Client: How can a binder grip a site that mixes greasy side chains with charged ones? My target is tRNA 2-thiouridine synthesizing protein A from Actinomycetes.

Target sequence: MIELDCRGQKCPLPVIRLAQNIGRAEIGDVVRVLADDPAAANDIPAWCRMKKQEFVGSPAPHTFDVRRLS

Starting minibinder, 92 residues: GELLNLLESFKRELKNSGNFKRVIKREFDHVSRAIHRFVREHGKERVFVEFVDFMVVAANDAGFSFDKPPEDGSISDKALAALDEAIRAVEQ

Predicted starting complex, target first:
């Protein structure tokens, strides 16, 4: 599982890093993004919707799981 | 509008500078805040996503990583065309 530690980084930077790295995961694998900017809670799911990836959920504070679908 | 003017100015600096890292250090926070404000006010999430796409292409062109900033570099016409998609999304 790829983990991207984006704490301390302002949005949209966590989403940019997610976009740069999601192709390193295999299809079906989860990429975990750690982000403490409050905007990430909206930005990451919005990116997933538009890019047709799966927003799995937020299993802990500041933690966002995205599954690569394509 | 305000975001459109800002994105056009940002594009000009990128095109003229030849130094992606320096332009990003100067402008990224301001552009990012303007995009978030625009999306909050108008609901146009495509602007946000197209800007992200542009940033990925441009960073790859310039050899720039947000994890650890590298040497200065320039971006391609392909990256500038991707920024144009974000600009067009503002106008839609």
């Amino acid at each position: 599982m790829i983990e991207l530690d984006c704490r301390g980084q302002k949005c949209p930077l966590p989403v940019i890093r997610l976009a740069q790295n999601i192709g390193r995961a295999e299809i079906g694998d989860v990429v975990r993004v750690l982000a403490d900017d409050p905007a990430a809670a909206n930005d990451i799911p919005a990116w997933c919707r538009m890019k047709k990836q799966e927003f799995v959920g937020s299993p802990a504070p500041h933690t966002f799981d995205v599954r690569r679908l394509s | 509008g305000e975001l459109l003017n800002l994105l056009e100015s940002f594009k000009r600096e990128l095109k003229n500078s030849g130094n992606f890292k320096r332009v990003i250090k100067r402008e990224f926070d301001h552009v990012s805040r303007a995009i978030h404000r625009f999306v909050r006010e108008h609901g146009k999430e495509r602007v946000f996503v197209e800007f992200v796409d542009f940033m990925v292409v441009a960073a790859n062109d310039a050899g720039f990583s947000f994890d650890k900033p590298p040497e200065d570099g320039s971006i391609s016409d392909k990256a500038l065309a991707a920024l144009d998609e974000a600009i067009r999304a503002v106008e839609q």

Consultant: It must cover the nonpolar surface without stranding the charges. The binder's second and third helices face the target's nonpolar Pro12, Leu13, Val15 and Ile16, and its charged Asp43, Arg49 and Lys51. Every structure and outcome here is a computed prediction rather than a measurement.

Client: What does N5R/F28L do to the binder?

Consultant: It is predicted to boost binding and becomes the running best. In helix 2, Leu28 keeps the target's Pro12 but gives up Leu13 and Ile16, while binder Ser32 gains a hydrogen bond to the backbone of target Cys11. Position 5 makes no lasting target contact. Neither replacement can be credited alone.

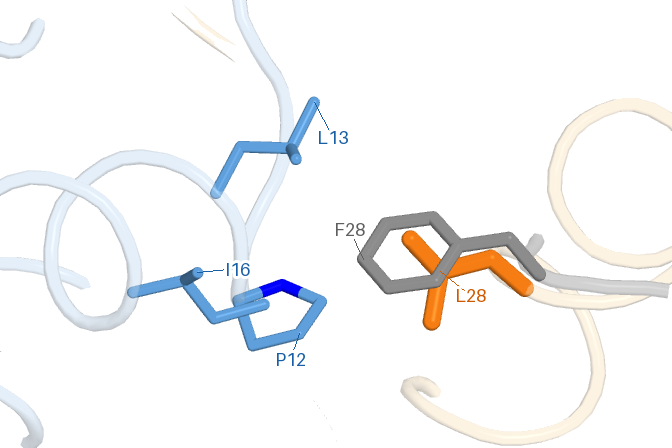
F28L near target Pro12, Leu13 and Ile16, with the old side chain gray, the new orange and the target blue. Only one of the repeated predictions is pictured each time, with dashes for its possible hydrogen bonds; the description keeps to bonds found in a majority of the models.

Client: And L28F/F48L on that design?

Consultant: Predicted binding is about level, so the running best stands. Phe28 recovers the target's Leu13 and Ile16, but binder Ser32 loses its hydrogen bond. In helix 3, the smaller Leu48 holds target Pro12 and Asp43 without reaching Val15. Gains and losses may cancel.

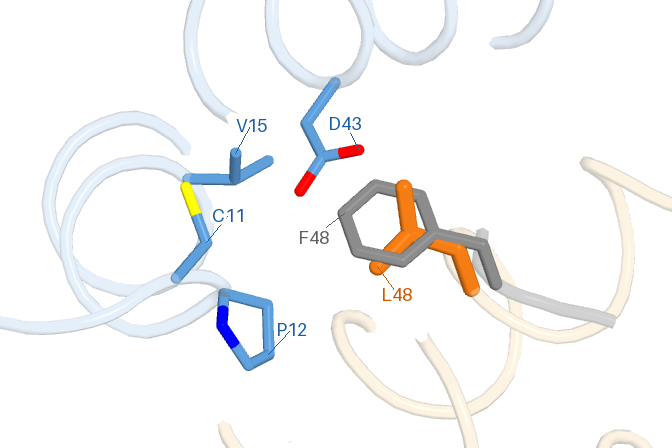
F48L with target Cys11, Pro12, Val15 and Asp43.

Client: What about F48L/K68E?

Consultant: This mutant comes out behind in the prediction. Leu48 meets only the target's Asp43, and loop position 68 has no stable target contact either way. Leucines at both 28 and 48 may cover too little, or the charge reversal may cost something.

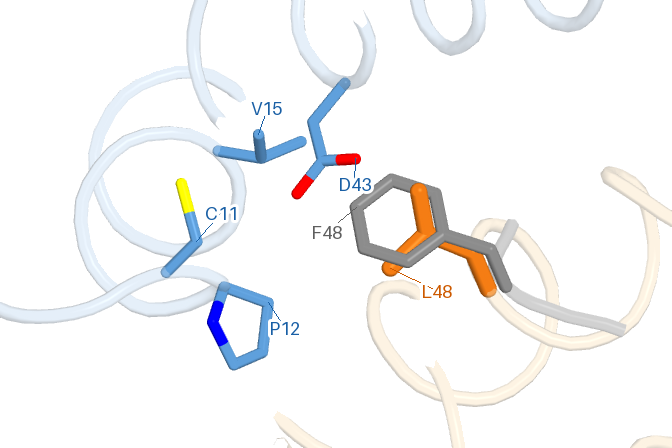
F48L beside target Cys11, Pro12, Val15 and Asp43.

Client: D53Q/V56S?

Consultant: Predicted binding is weaker. Binder Asp53's salt bridge to target Lys51 becomes a hydrogen bond, and Ser56 only grazes the target's Gln20, where valine rested. Losing either the charge pair or the nonpolar cover could explain it.

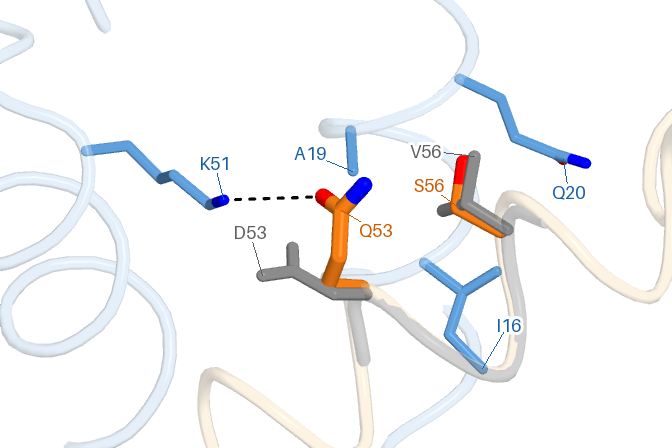
V56S and D53Q with target Ile16, Ala19, Gln20 and Lys51.

Client: How does L28F/M55I fare?

Consultant: It comes out ahead in the prediction and is the new running best. Phe28 again spans the target's Pro12, Leu13 and Ile16, although binder Ser32 loses its hydrogen bond. Ile55 touches target Ile16 as methionine did. Its stiffer, branched side chain may fit better, but that replacement is not isolated.

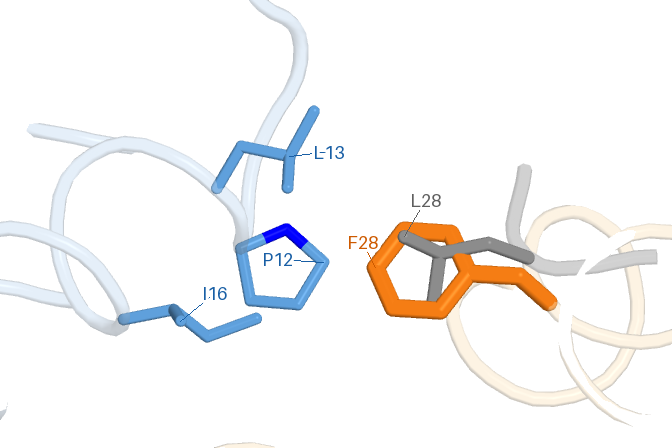
L28F against target Pro12, Leu13 and Ile16.

Client: L14A/S74K?

Consultant: It is predicted to diminish binding sharply. Neither position holds the target before or after, and binder Phe64 and Phe66 even gain contacts, so the interface does not explain this. Trimming Leu14 in helix 1 might loosen the binder's core.

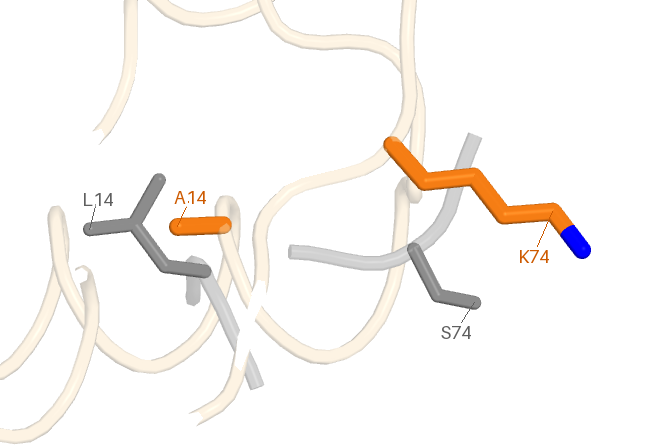
L14A and S74K, with no target residue close enough to draw.

Client: And K15R/F48L?

Consultant: Predicted binding is much stronger, making this the running best. Leu48 keeps the target's Pro12 and Asp43 and releases Val15. Binder Phe51 now meets target Pro12, and binder His36 reaches target Ala39. Binder position 15 has no persistent target contact. Leucine may let its neighbours settle, but the earlier F48L mutants show no gain, so Arg15 or the presence of Ile55 may matter.

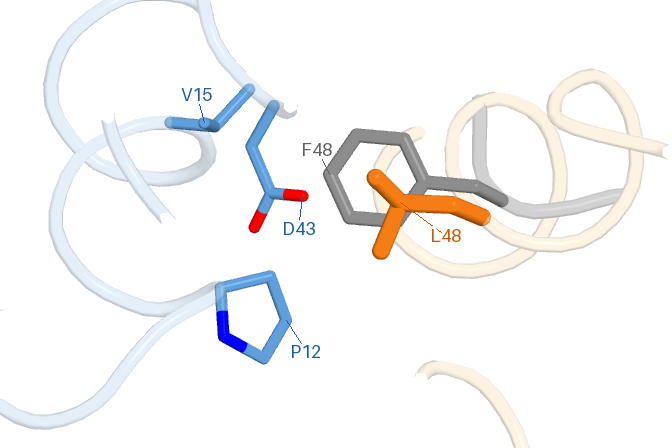
F48L with target Pro12, Val15 and Asp43.

Client: What happens with F28Y/L48I?

Consultant: It falls far behind in the prediction. Tyr28 keeps the ring's contacts and adds a hydrogen bond to the backbone of target Leu13, while Ile48 loses target Pro12. The new bond may not repay stripping water from a hydroxyl, or isoleucine may branch too near the backbone.

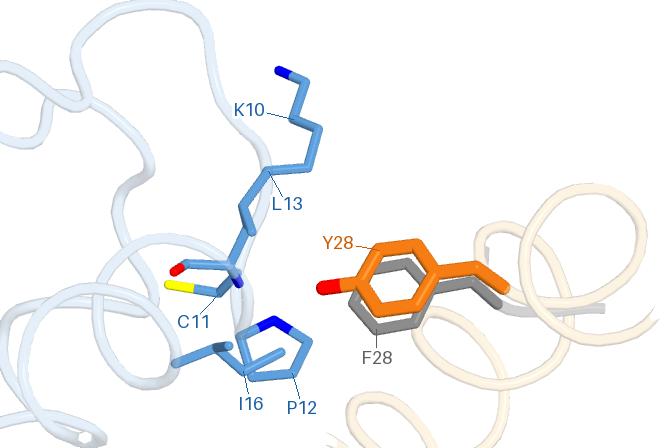
F28Y with target Lys10, Cys11, Pro12, Leu13 and Ile16.

Client: H36F/D53W?

Consultant: Predicted binding is far weaker, with no reliable placement of the binder. The replacements remove His36's hydrogen bond to target Asp43 and Asp53's salt bridge to target Lys51, plausibly leaving both target charges unpartnered.

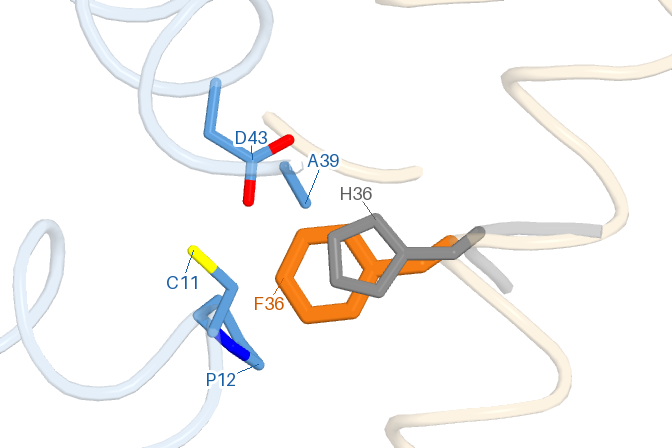
H36F overlaid on the earlier pose, with target Cys11, Pro12, Ala39 and Asp43.

Client: F28W/D53P?

Consultant: This is predicted to diminish binding greatly, and the binder's position is uncertain. Tryptophan may crowd the target's Pro12 and Ile16, where Phe28 sat. Proline forfeits the salt bridge and could kink helix 3.

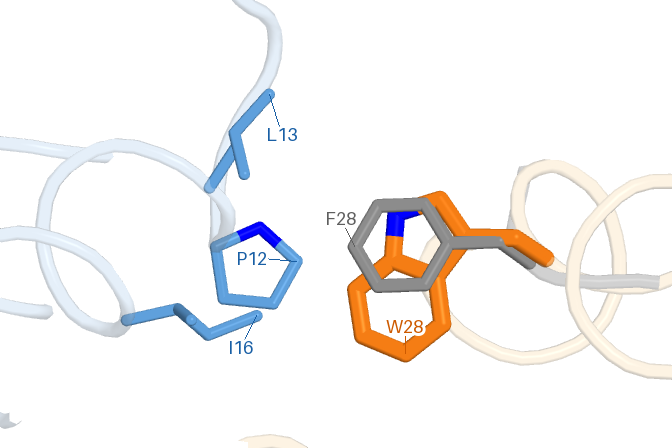
F28W overlaid on the earlier pose, with target Pro12, Leu13 and Ile16.

Client: How about H36L/I55F?

Consultant: The prediction puts it well behind. Leu36 touches the target's Cys11 and Pro12 but cannot hydrogen-bond to Asp43. Phe55 retains target Ile16, yet binder Phe28, Leu48 and Phe51 all leave target Pro12, suggesting a disturbed fit.

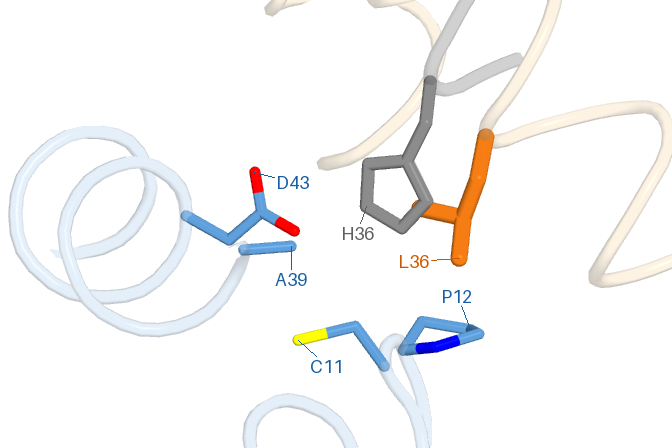
H36L with target Cys11, Pro12, Ala39 and Asp43.

Client: F51H/V52E?

Consultant: Predicted binding is much weaker, and no dependable arrangement emerges. Binder Phe51 covered target Pro12, and Val52 covered target Val15 and Ile16. A polar ring and a carboxylate probably suit that greasy surface poorly.

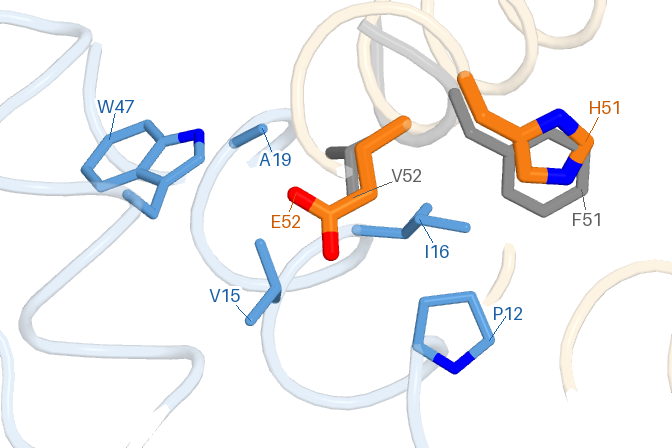
V52E and F51H with target Pro12, Val15, Ile16, Ala19 and Trp47.

Client: S32Y/I55F?

Consultant: It comes out far behind in the prediction. Where serine only brushed the target's Cys11 and Pro12, Tyr32 lies against them and hydrogen-bonds to Asp43. Phe55 adds target Pro12. However, binder His36 loses target Cys11 and Ala39, and Phe28 loses target Ile16, so the new rings may displace useful neighbours.

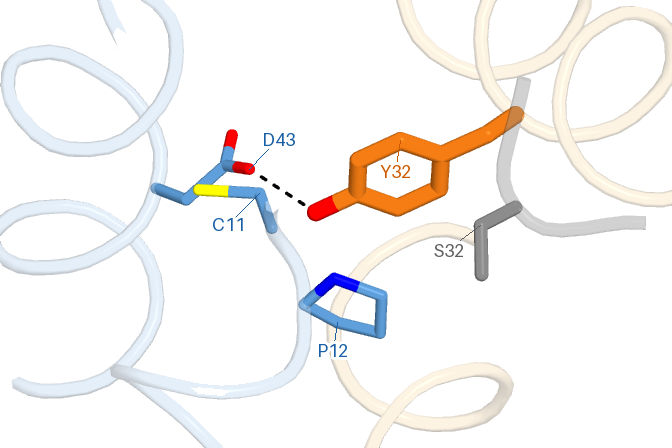
S32Y with target Cys11, Pro12 and Asp43.

Client: F28W/F51H?

Consultant: A large drop in binding is predicted, without a trustworthy pose. Both binder phenylalanines lay against target Pro12. Added bulk at one and polarity at the other may spoil that fit, though their effects cannot be separated.

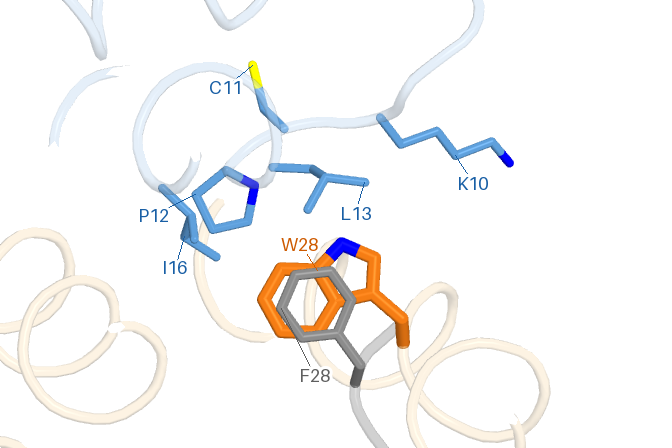
F28W with target Lys10, Cys11, Pro12, Leu13 and Ile16.

Client: L48R/V49E?

Consultant: Predicted binding is far weaker, and the docking is uncertain. Binder Leu48 met target Pro12 and Asp43, while binder Val49 met target Trp47 and Met50. Although arginine could in principle pair with Asp43, burying charges in this largely nonpolar area is probably costly.

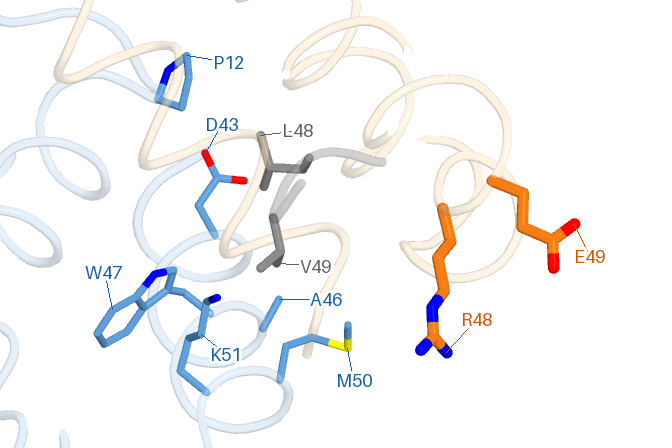
V49E and L48R overlaid on the earlier pose, with target Pro12, Asp43, Ala46, Trp47, Met50 and Lys51.

Client: And F51M/I55L?

Consultant: This mutant lands far behind in the prediction. Leu55 keeps target Ile16, but binder Met51 and Leu48 both let go of target Pro12. Binder Asp67 gains a salt bridge to target Arg17, apparently too little to compensate. Shape seems to matter as well as greasiness.

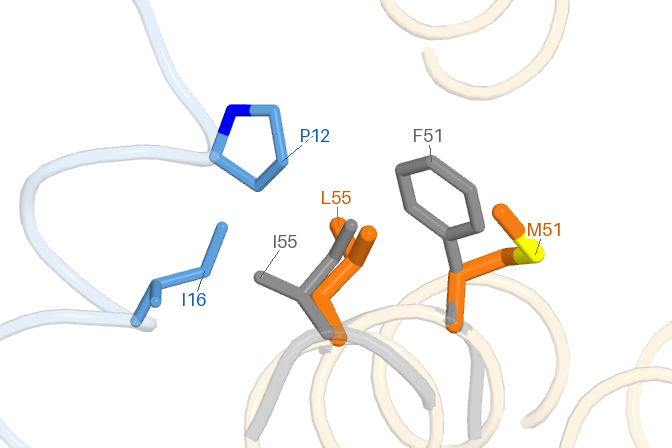
I55L and F51M with target Pro12 and Ile16.

Client: Which design is best overall?

Consultant: The one carrying N5R/K15R/F48L/M55I, with Phe28 restored. Its predicted binding is much stronger than the starting design's, and its interface is modelled with confidence.

Final sequence: GELLRLLESFKRELRNSGNFKRVIKREFDHVSRAIHRFVREHGKERVLVEFVDFIVVAANDAGFSFDKPPEDGSISDKALAALDEAIRAVEQ

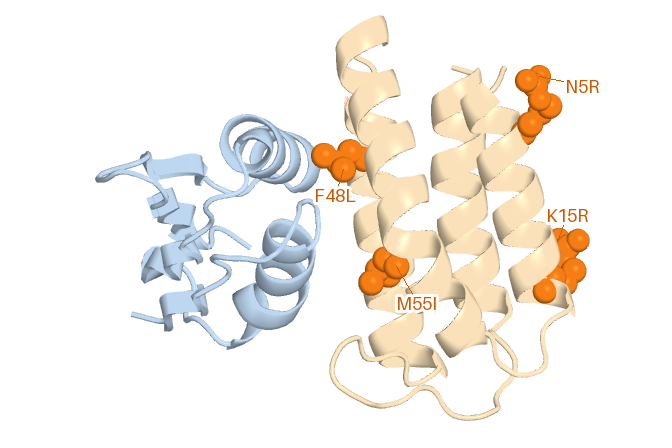
The final complex, with the target pale blue, the binder pale orange and side chains that differ from the start as orange spheres.

Client: So what does this target want from a binder?

Consultant: The predictions favor close nonpolar cover of the target's Pro12, Val15 and Ile16, supplied by binder Phe28, Leu48, Phe51, Val52 and Ile55. Binder Val49 covers target Trp47 and Met50, and binder Phe66 meets target Leu13. Around these, they favor polar partners: binder His36 for target Asp43, binder Glu45 for target Arg49, and binder Asp53 for target Lys51, though Glu45 is never varied.

They disfavor charges at binder positions 48, 49 and 52, bulkier side chains at 28, 32 and 55, and giving up Phe51, His36 or Asp53. Because the replacements come in pairs, each preference is an inference, and added contacts alone do not ensure stronger predicted binding.